# Tuning a minibinder against a Bacteroidota GNAT family protein

The target is a GNAT family protein from Bacteroidota.

Target sequence: MIIETSRLKIIPLSYNQLLNYTFPNQLESSLGLIENGRLVSSKVTKKIKEQILPKIAVESQDNLFITFWIIILKSENVMSAEFCFKGKPDDNDTAEIGYATFTNFQNLGIMTETIKAITGWIFENTCVKTIVAETDPNNYSSHRTLEKNNFRRVKENPDNWIWKLEKQ

Starting binder sequence: GPKTEEELDRDANDVLAEALRLDKAGEATIAMVEDFKKQLKQVAKEAGDNTDVLDLVEYRLEFADEIIAELEAQ

Structure prediction before any mutation:
Amino acid sequence: MIIETSRLKIIPLSYNQLLNYTFPNQLESSLGLIENGRLVSSKVTKKIKEQILPKIAVESQDNLFITFWIIILKSENVMSAEFCFKGKPDDNDTAEIGYATFTNFQNLGIMTETIKAITGWIFENTCVKTIVAETDPNNYSSHRTLEKNNFRRVKENPDNWIWKLEKQ
Amino acid sequence: GPKTEEELDRDANDVLAEALRLDKAGEATIAMVEDFKKQLKQVAKEAGDNTDVLDLVEYRLEFADEIIAELEAQ
Repeated sequence: MIIETSRLKIIPLSYNQLLNYTFPNQLESSLGLIENGRLVSSKVTKKIKEQILPKIAVESQDNLFITFWIIILKSENVMSAEFCFKGKPDDNDTAEIGYATFTNFQNLGIMTETIKAITGWIFENTCVKTIVAETDPNNYSSHRTLEKNNFRRVKENPDNWIWKLEKQ
Repeated sequence: GPKTEEELDRDANDVLAEALRLDKAGEATIAMVEDFKKQLKQVAKEAGDNTDVLDLVEYRLEFADEIIAELEAQ
């Protein structure tokens, strides 16, 4: 499955693609992408290996809420960003998201377009009624990304801010 | 002084990336991959009790052993 915009290809990773993601340059090679020097951190690798890959291996449905998504900038043929849901929708049909844009691709509107495309698709094709994000109070670029996608800031804790987007 | 987790993650990434480049190019030898394993073990030594980095190194060592097994089967 691929969500495509004029600039972007947005891909939820399969089991094997996510496995390749945990190694340097392996996913890029398998997809014919130009390498961007991304760092595969020990914390992310551990989460993928110990938590995510085992869940994908036993779950036959809804891997969209378990796996990582990558964002390909078509003009440069590179992985520019990553996105994930932080689990399956809860009993209130609410899903939480996380995302990051690689340093060299920040401030190009990529994550704004990504979140618009993913949230639009998810609302139309799944049971999800509410999408939640948490941000550091000092992450001003993430705040703008969420605001441009019509997320409302619903709670301001000292350590995090909570944002919501409701299906219309 | 001691390296940060990010610096250790970068070191482990760079060692394996070079091994994979040589393997893909058909230029890797068992001796080269054994040397990359020694470099990964040095990262583990520098990590001390940082379990996240230690687990990453073990994962990378397992992959290096797969490369060696492929080379032995040629």

Every structure and binding outcome here is a computed prediction, with no experiment behind it.

## 1. V53A

The V53A mutant has far lower predicted affinity than its parent, the starting binder. Val53, on binder helix 3, only grazes target Ser42, as does alanine. Elsewhere, binder Asp52 loses its salt bridge to target Lys43, and helix 1 contacts rearrange. Valine's bulk may help position the helices, and it stays.

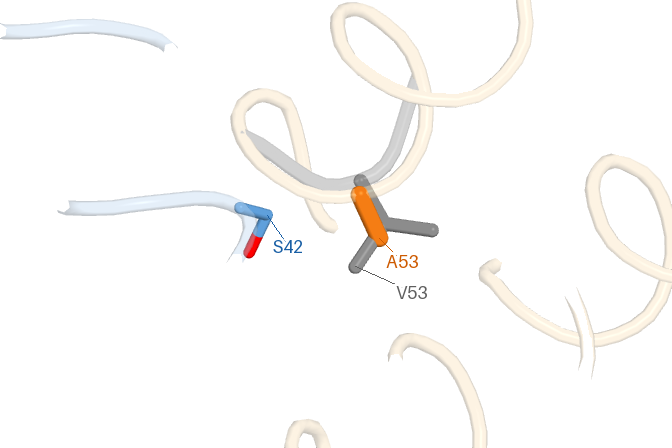
V53A beside target Ser42, with the old side chain in gray, the new one in orange and the target in blue. Only one of the repeated predictions is pictured each time, with dashes for its possible hydrogen bonds; the text counts only contacts that most of the models share.

## 2. L16M

Changing the binder by L16M enhances predicted binding. Both side chains reach from helix 1 to target Phe23 and Pro24. With methionine, binder Leu20 also meets Phe23, binder Glu6 reaches target Leu39, and binder Asn13 trades target Pro24 for Val40. The flexible, unbranched side chain may let the helix settle more snugly. This mutant becomes the parent.

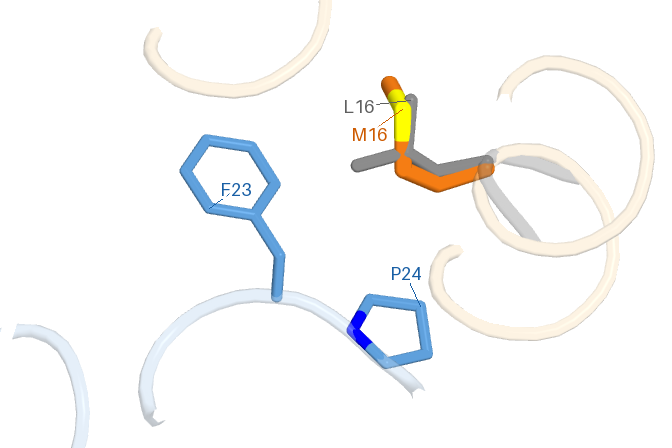
L16M with target Phe23 and Pro24.

## 3. F63A

Carrying F63A, the binder is predicted to bind far worse than the parent. Phe63 on helix 3 rests against target Phe23, whereas the alanine mutant cannot be placed reliably on the target. A methyl group is probably too small to cover that aromatic ring, and Phe63 is kept.

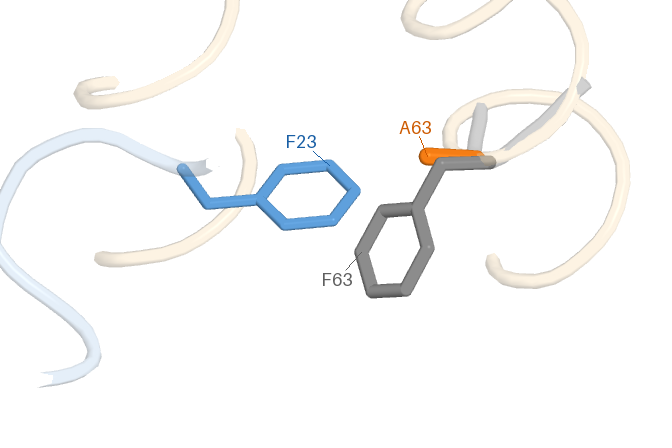
F63A laid onto the parent's pose, near target Phe23.

## 4. E5D

With E5D, modelled affinity falls far below the parent's. Glu5 on helix 1 lies against target Lys43 and forms a salt bridge with it. Aspartate keeps the charge on a shorter arm, yet no dependable binding arrangement emerges. Its carboxylate may be awkwardly placed, though there are no reliable contacts to confirm this. The mutation is dropped.

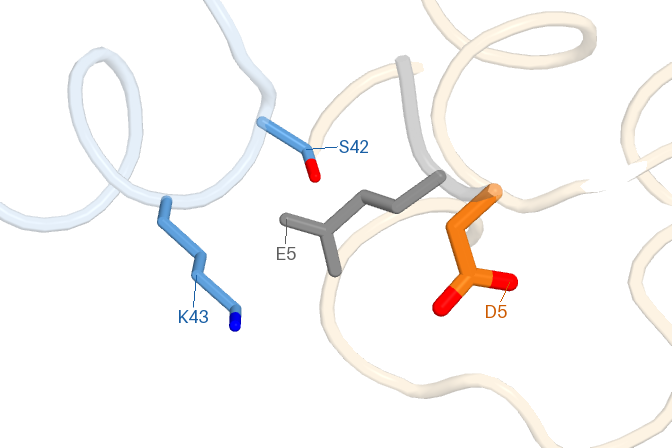
E5D with target Ser42 and Lys43.

## 5. T51E

Introducing T51E has no net effect on predicted binding. Thr51 on helix 3 just brushes target Lys46. Glutamate could in principle pair with that lysine, but it makes no lasting contact with the target, which suggests a peripheral position. The parent is unchanged.

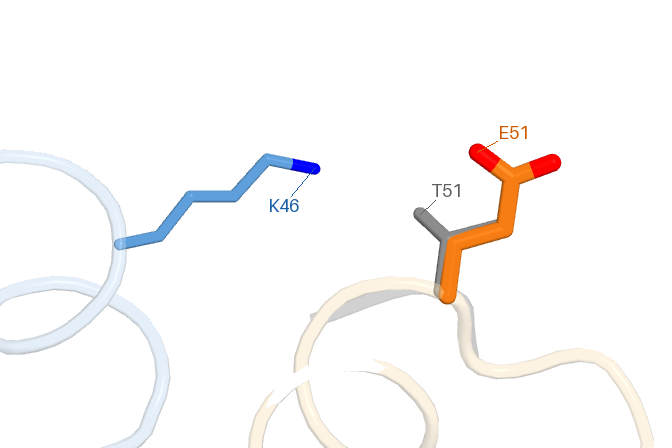
T51E near target Lys46.

## 6. V53L

The binder bearing V53L is expected to bind worse than the parent. Leucine presses against target Ser42, which valine hardly reaches, and target Leu39 switches partners from binder Glu6 to Asn13. More direct contact brings no benefit here. Since both a smaller and a larger side chain fare worse, the retained valine probably fits the local packing best.

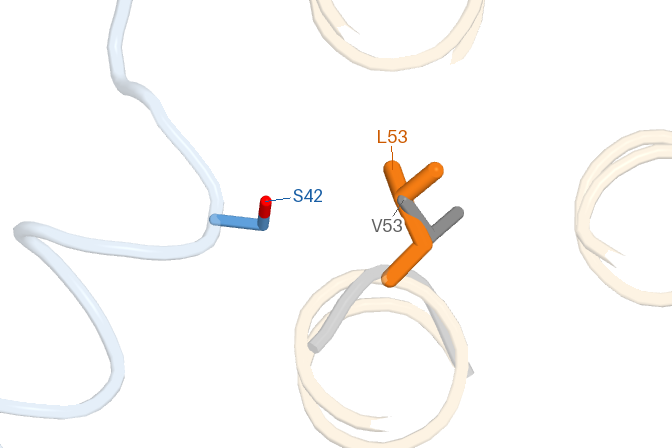
V53L beside target Ser42.

## 7. K24H

Predicted affinity for the K24H mutant is far lower than for the parent. Lys24 on helix 1 only skims target Ser29, and histidine finds no stable partner. The binder shifts as well: its Glu6 and Arg10 leave target Leu39, and its Leu20 leaves target Phe23. Losing such a faint lysine contact does not readily explain that movement. Lysine stays.

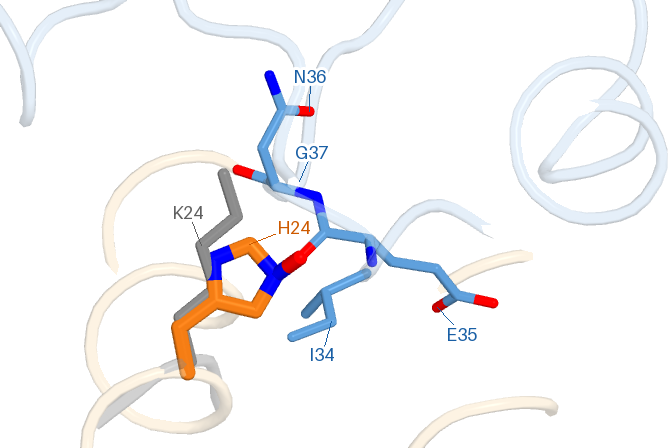
K24H with the parent laid onto the new pose, showing target Ile34, Glu35, Asn36 and Gly37.

## 8. R60Y

The mutation R60Y brings an improvement in computed binding. Like arginine, tyrosine at this helix 3 position hydrogen-bonds to the backbone of target Thr22 and leans on target Phe23. Binder Leu20 loses touch with target Pro24, so extra contacts do not explain the gain. A rigid aromatic ring may simply suit Phe23 better than a flexible, charged chain does. This mutant, which also carries L16M, becomes the parent.

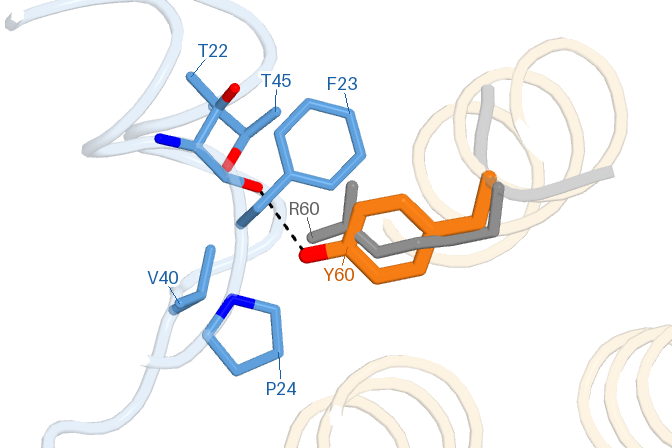
R60Y with target Thr22, Phe23, Pro24, Val40 and Thr45.

## 9. M16Q

With M16Q in place, the binder is predicted to bind far worse than the parent. Binder Met16 covers target Phe23 and Pro24, but the glutamine mutant has no well-defined position on the target. The two side chains are similar in length, so the likely problem is a polar amide against a nonpolar patch. Methionine is kept.

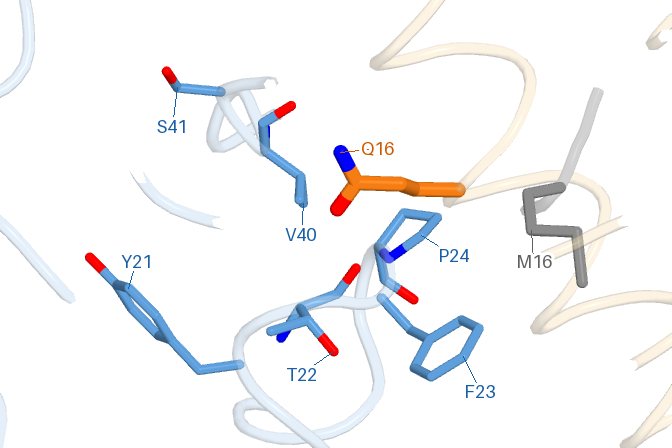
M16Q laid onto the parent's pose, among target residues including Phe23, Pro24 and Val40.

## 10. D9E

The D9E mutant is similar to the parent in predicted affinity. Asp9 on helix 1 sits against target Ser41 and Ser42, hydrogen-bonding to both the backbone and side chain of Ser42. Glutamate preserves all this and reaches target Leu39, while binder Asp52 slips off Ser42. Either carboxylate seems able to serve as the acceptor, and Asp9 remains.

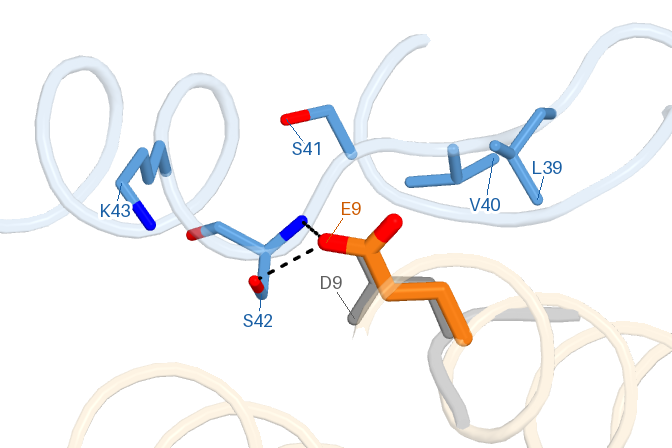
D9E alongside the target stretch from Leu39 to Lys43.

## 11. F63Y

Making the F63Y mutation leaves modelled binding about where it was. Tyrosine meets target Phe23 just as phenylalanine does, and its hydroxyl adds no hydrogen bond to the target. The shared ring appears to supply the useful surface. The parent keeps Phe63.

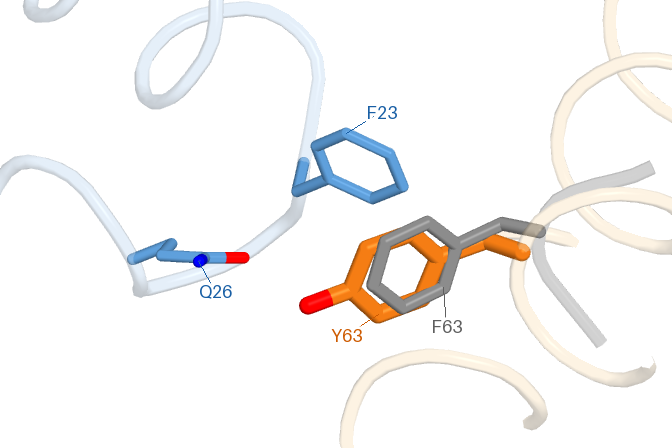
F63Y with target Phe23 and Gln26.

## 12. L56H

Carrying L56H, the binder is expected to bind like the parent. Leu56 on helix 3 contacts target Ser42 and Thr45. Histidine instead lies along target Val40, Ser41 and Ser42 and hydrogen-bonds to the Ser42 backbone, while binder Asp52 loses its contact with that serine. The gains and losses plausibly cancel, and leucine stays.

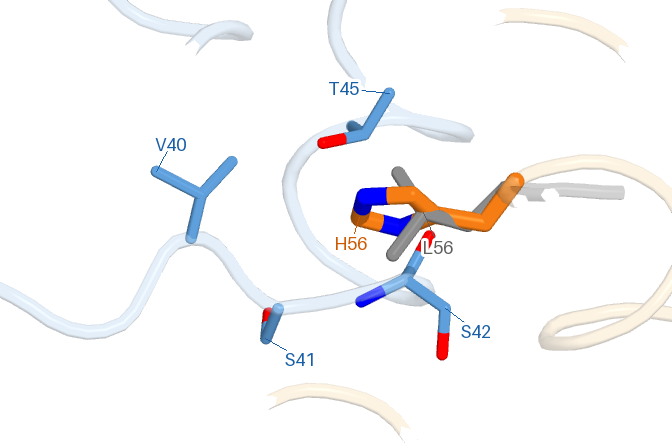
L56H with target Val40, Ser41, Ser42 and Thr45.

## 13. E5N

For E5N, computed affinity is close to the parent's. Asparagine gives up the salt bridge and scarcely reaches target Lys43, while binder Asp9 picks up target Leu39. The bridge therefore looks dispensable in this parent, and its loss alone is an unlikely explanation for E5D, although that mutation was made before R60Y. Glu5 is retained.

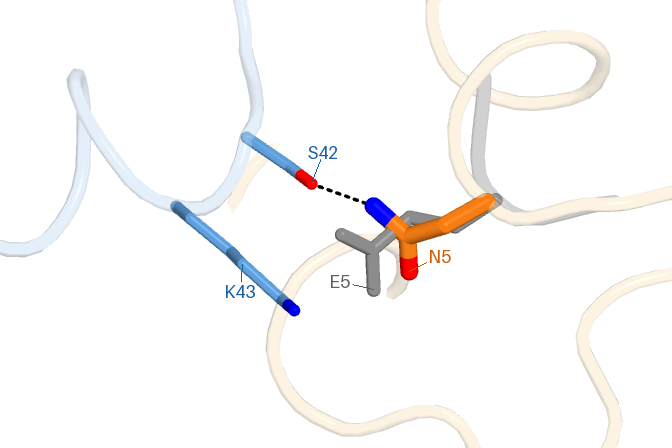
E5N near target Ser42 and Lys43.

## 14. F63I

Altering the binder by F63I produces no net change in predicted binding. Isoleucine still touches target Phe23. Binder Met16 loses contact with that ring, and binder Asn13 gains target Pro24. Together with the alanine and tyrosine mutants, this suggests that position 63 needs nonpolar bulk, which need not be aromatic. The parent stands.

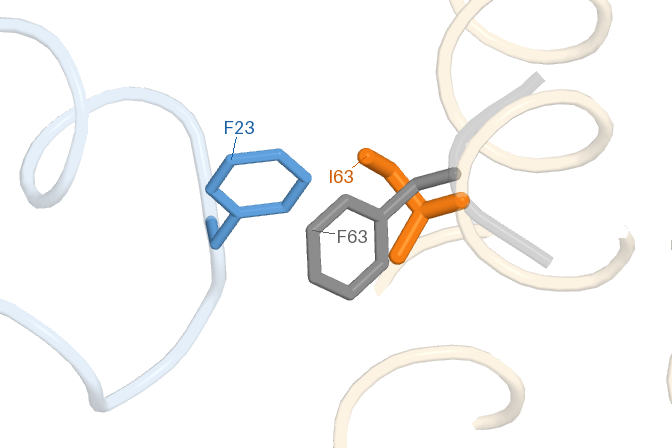
F63I beside target Phe23.

## 15. K24S

The binder with K24S is predicted to bind about as well as the parent. In this parent, Lys24 hydrogen-bonds to target Gln26, whereas serine makes no persistent target contact. That bond seems to contribute little, so the K24H result may reflect something particular to histidine or to the earlier parent. Serine is not carried forward.

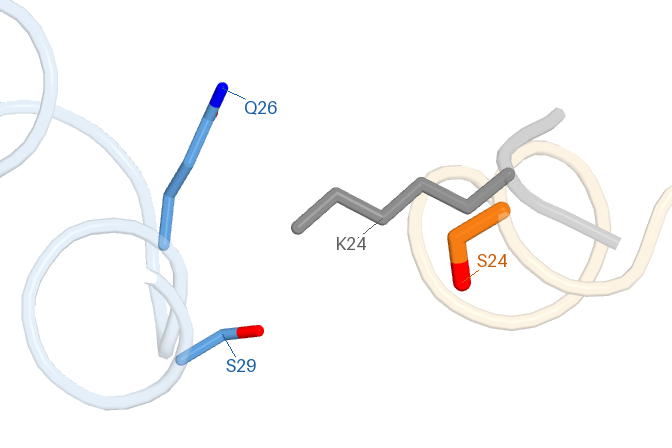
K24S with target Gln26 and Ser29.

## 16. E6L

The E6L mutant roughly matches the parent in modelled affinity. Glutamate and leucine both reach from helix 1 to target Leu39. Glutamate's methylene groups may already provide what this contact needs, leaving little for a greasier side chain to add. Glu6 stays.

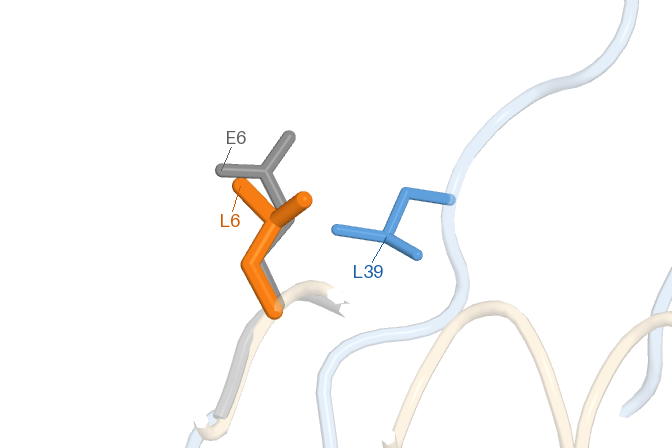
E6L beside target Leu39.

## The best design

The top-ranked design carries L16M and R60Y. It has a confidently modelled interface and is predicted to bind far better than the starting binder.

Final sequence: GPKTEEELDRDANDVMAEALRLDKAGEATIAMVEDFKKQLKQVAKEAGDNTDVLDLVEYYLEFADEIIAELEAQ

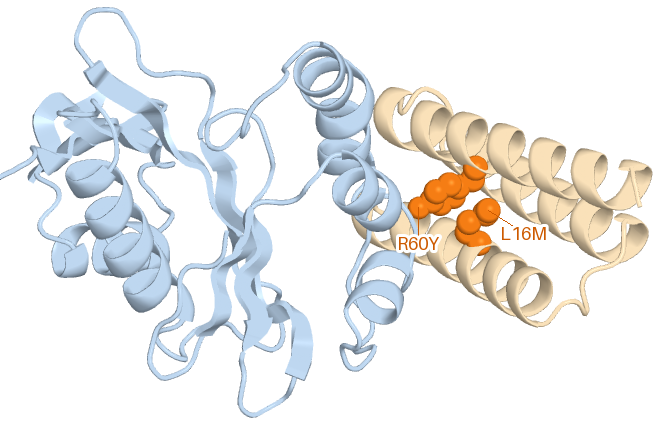
The final complex, with the target in pale blue, the binder in pale orange and the side chains changed by L16M and R60Y as orange spheres.

## What this target wants from a binder

The predictions favor generous nonpolar cover around target Phe23 and Pro24, supplied by binder positions 16, 17 and 20 on helix 1 and 59, 60 and 63 on helix 3. Methionine is preferred to leucine at 16, and tyrosine to arginine at 60, where it keeps the hydrogen bond to the target Thr22 backbone. Position 63 accepts phenylalanine, tyrosine or isoleucine.

A more polar contact region runs along target residues Gly37 to Lys46. Binder position 9 can hold target Ser42 with either aspartate or glutamate, and position 56 accommodates leucine or histidine. In the final model, binder Arg10 and Asn13 bond to the target backbone, and binder Asp52 and Asp55 pair with target Lys46, although no mutant tests these residues.

The predictions disfavor a polar glutamine at binder position 16, a small alanine at 63, and replacing Val53 with either alanine or leucine. The binder's edges allow more freedom, tolerating Asn5, Leu6, Ser24 and Glu51, but even there the models argue against aspartate at 5 and histidine at 24.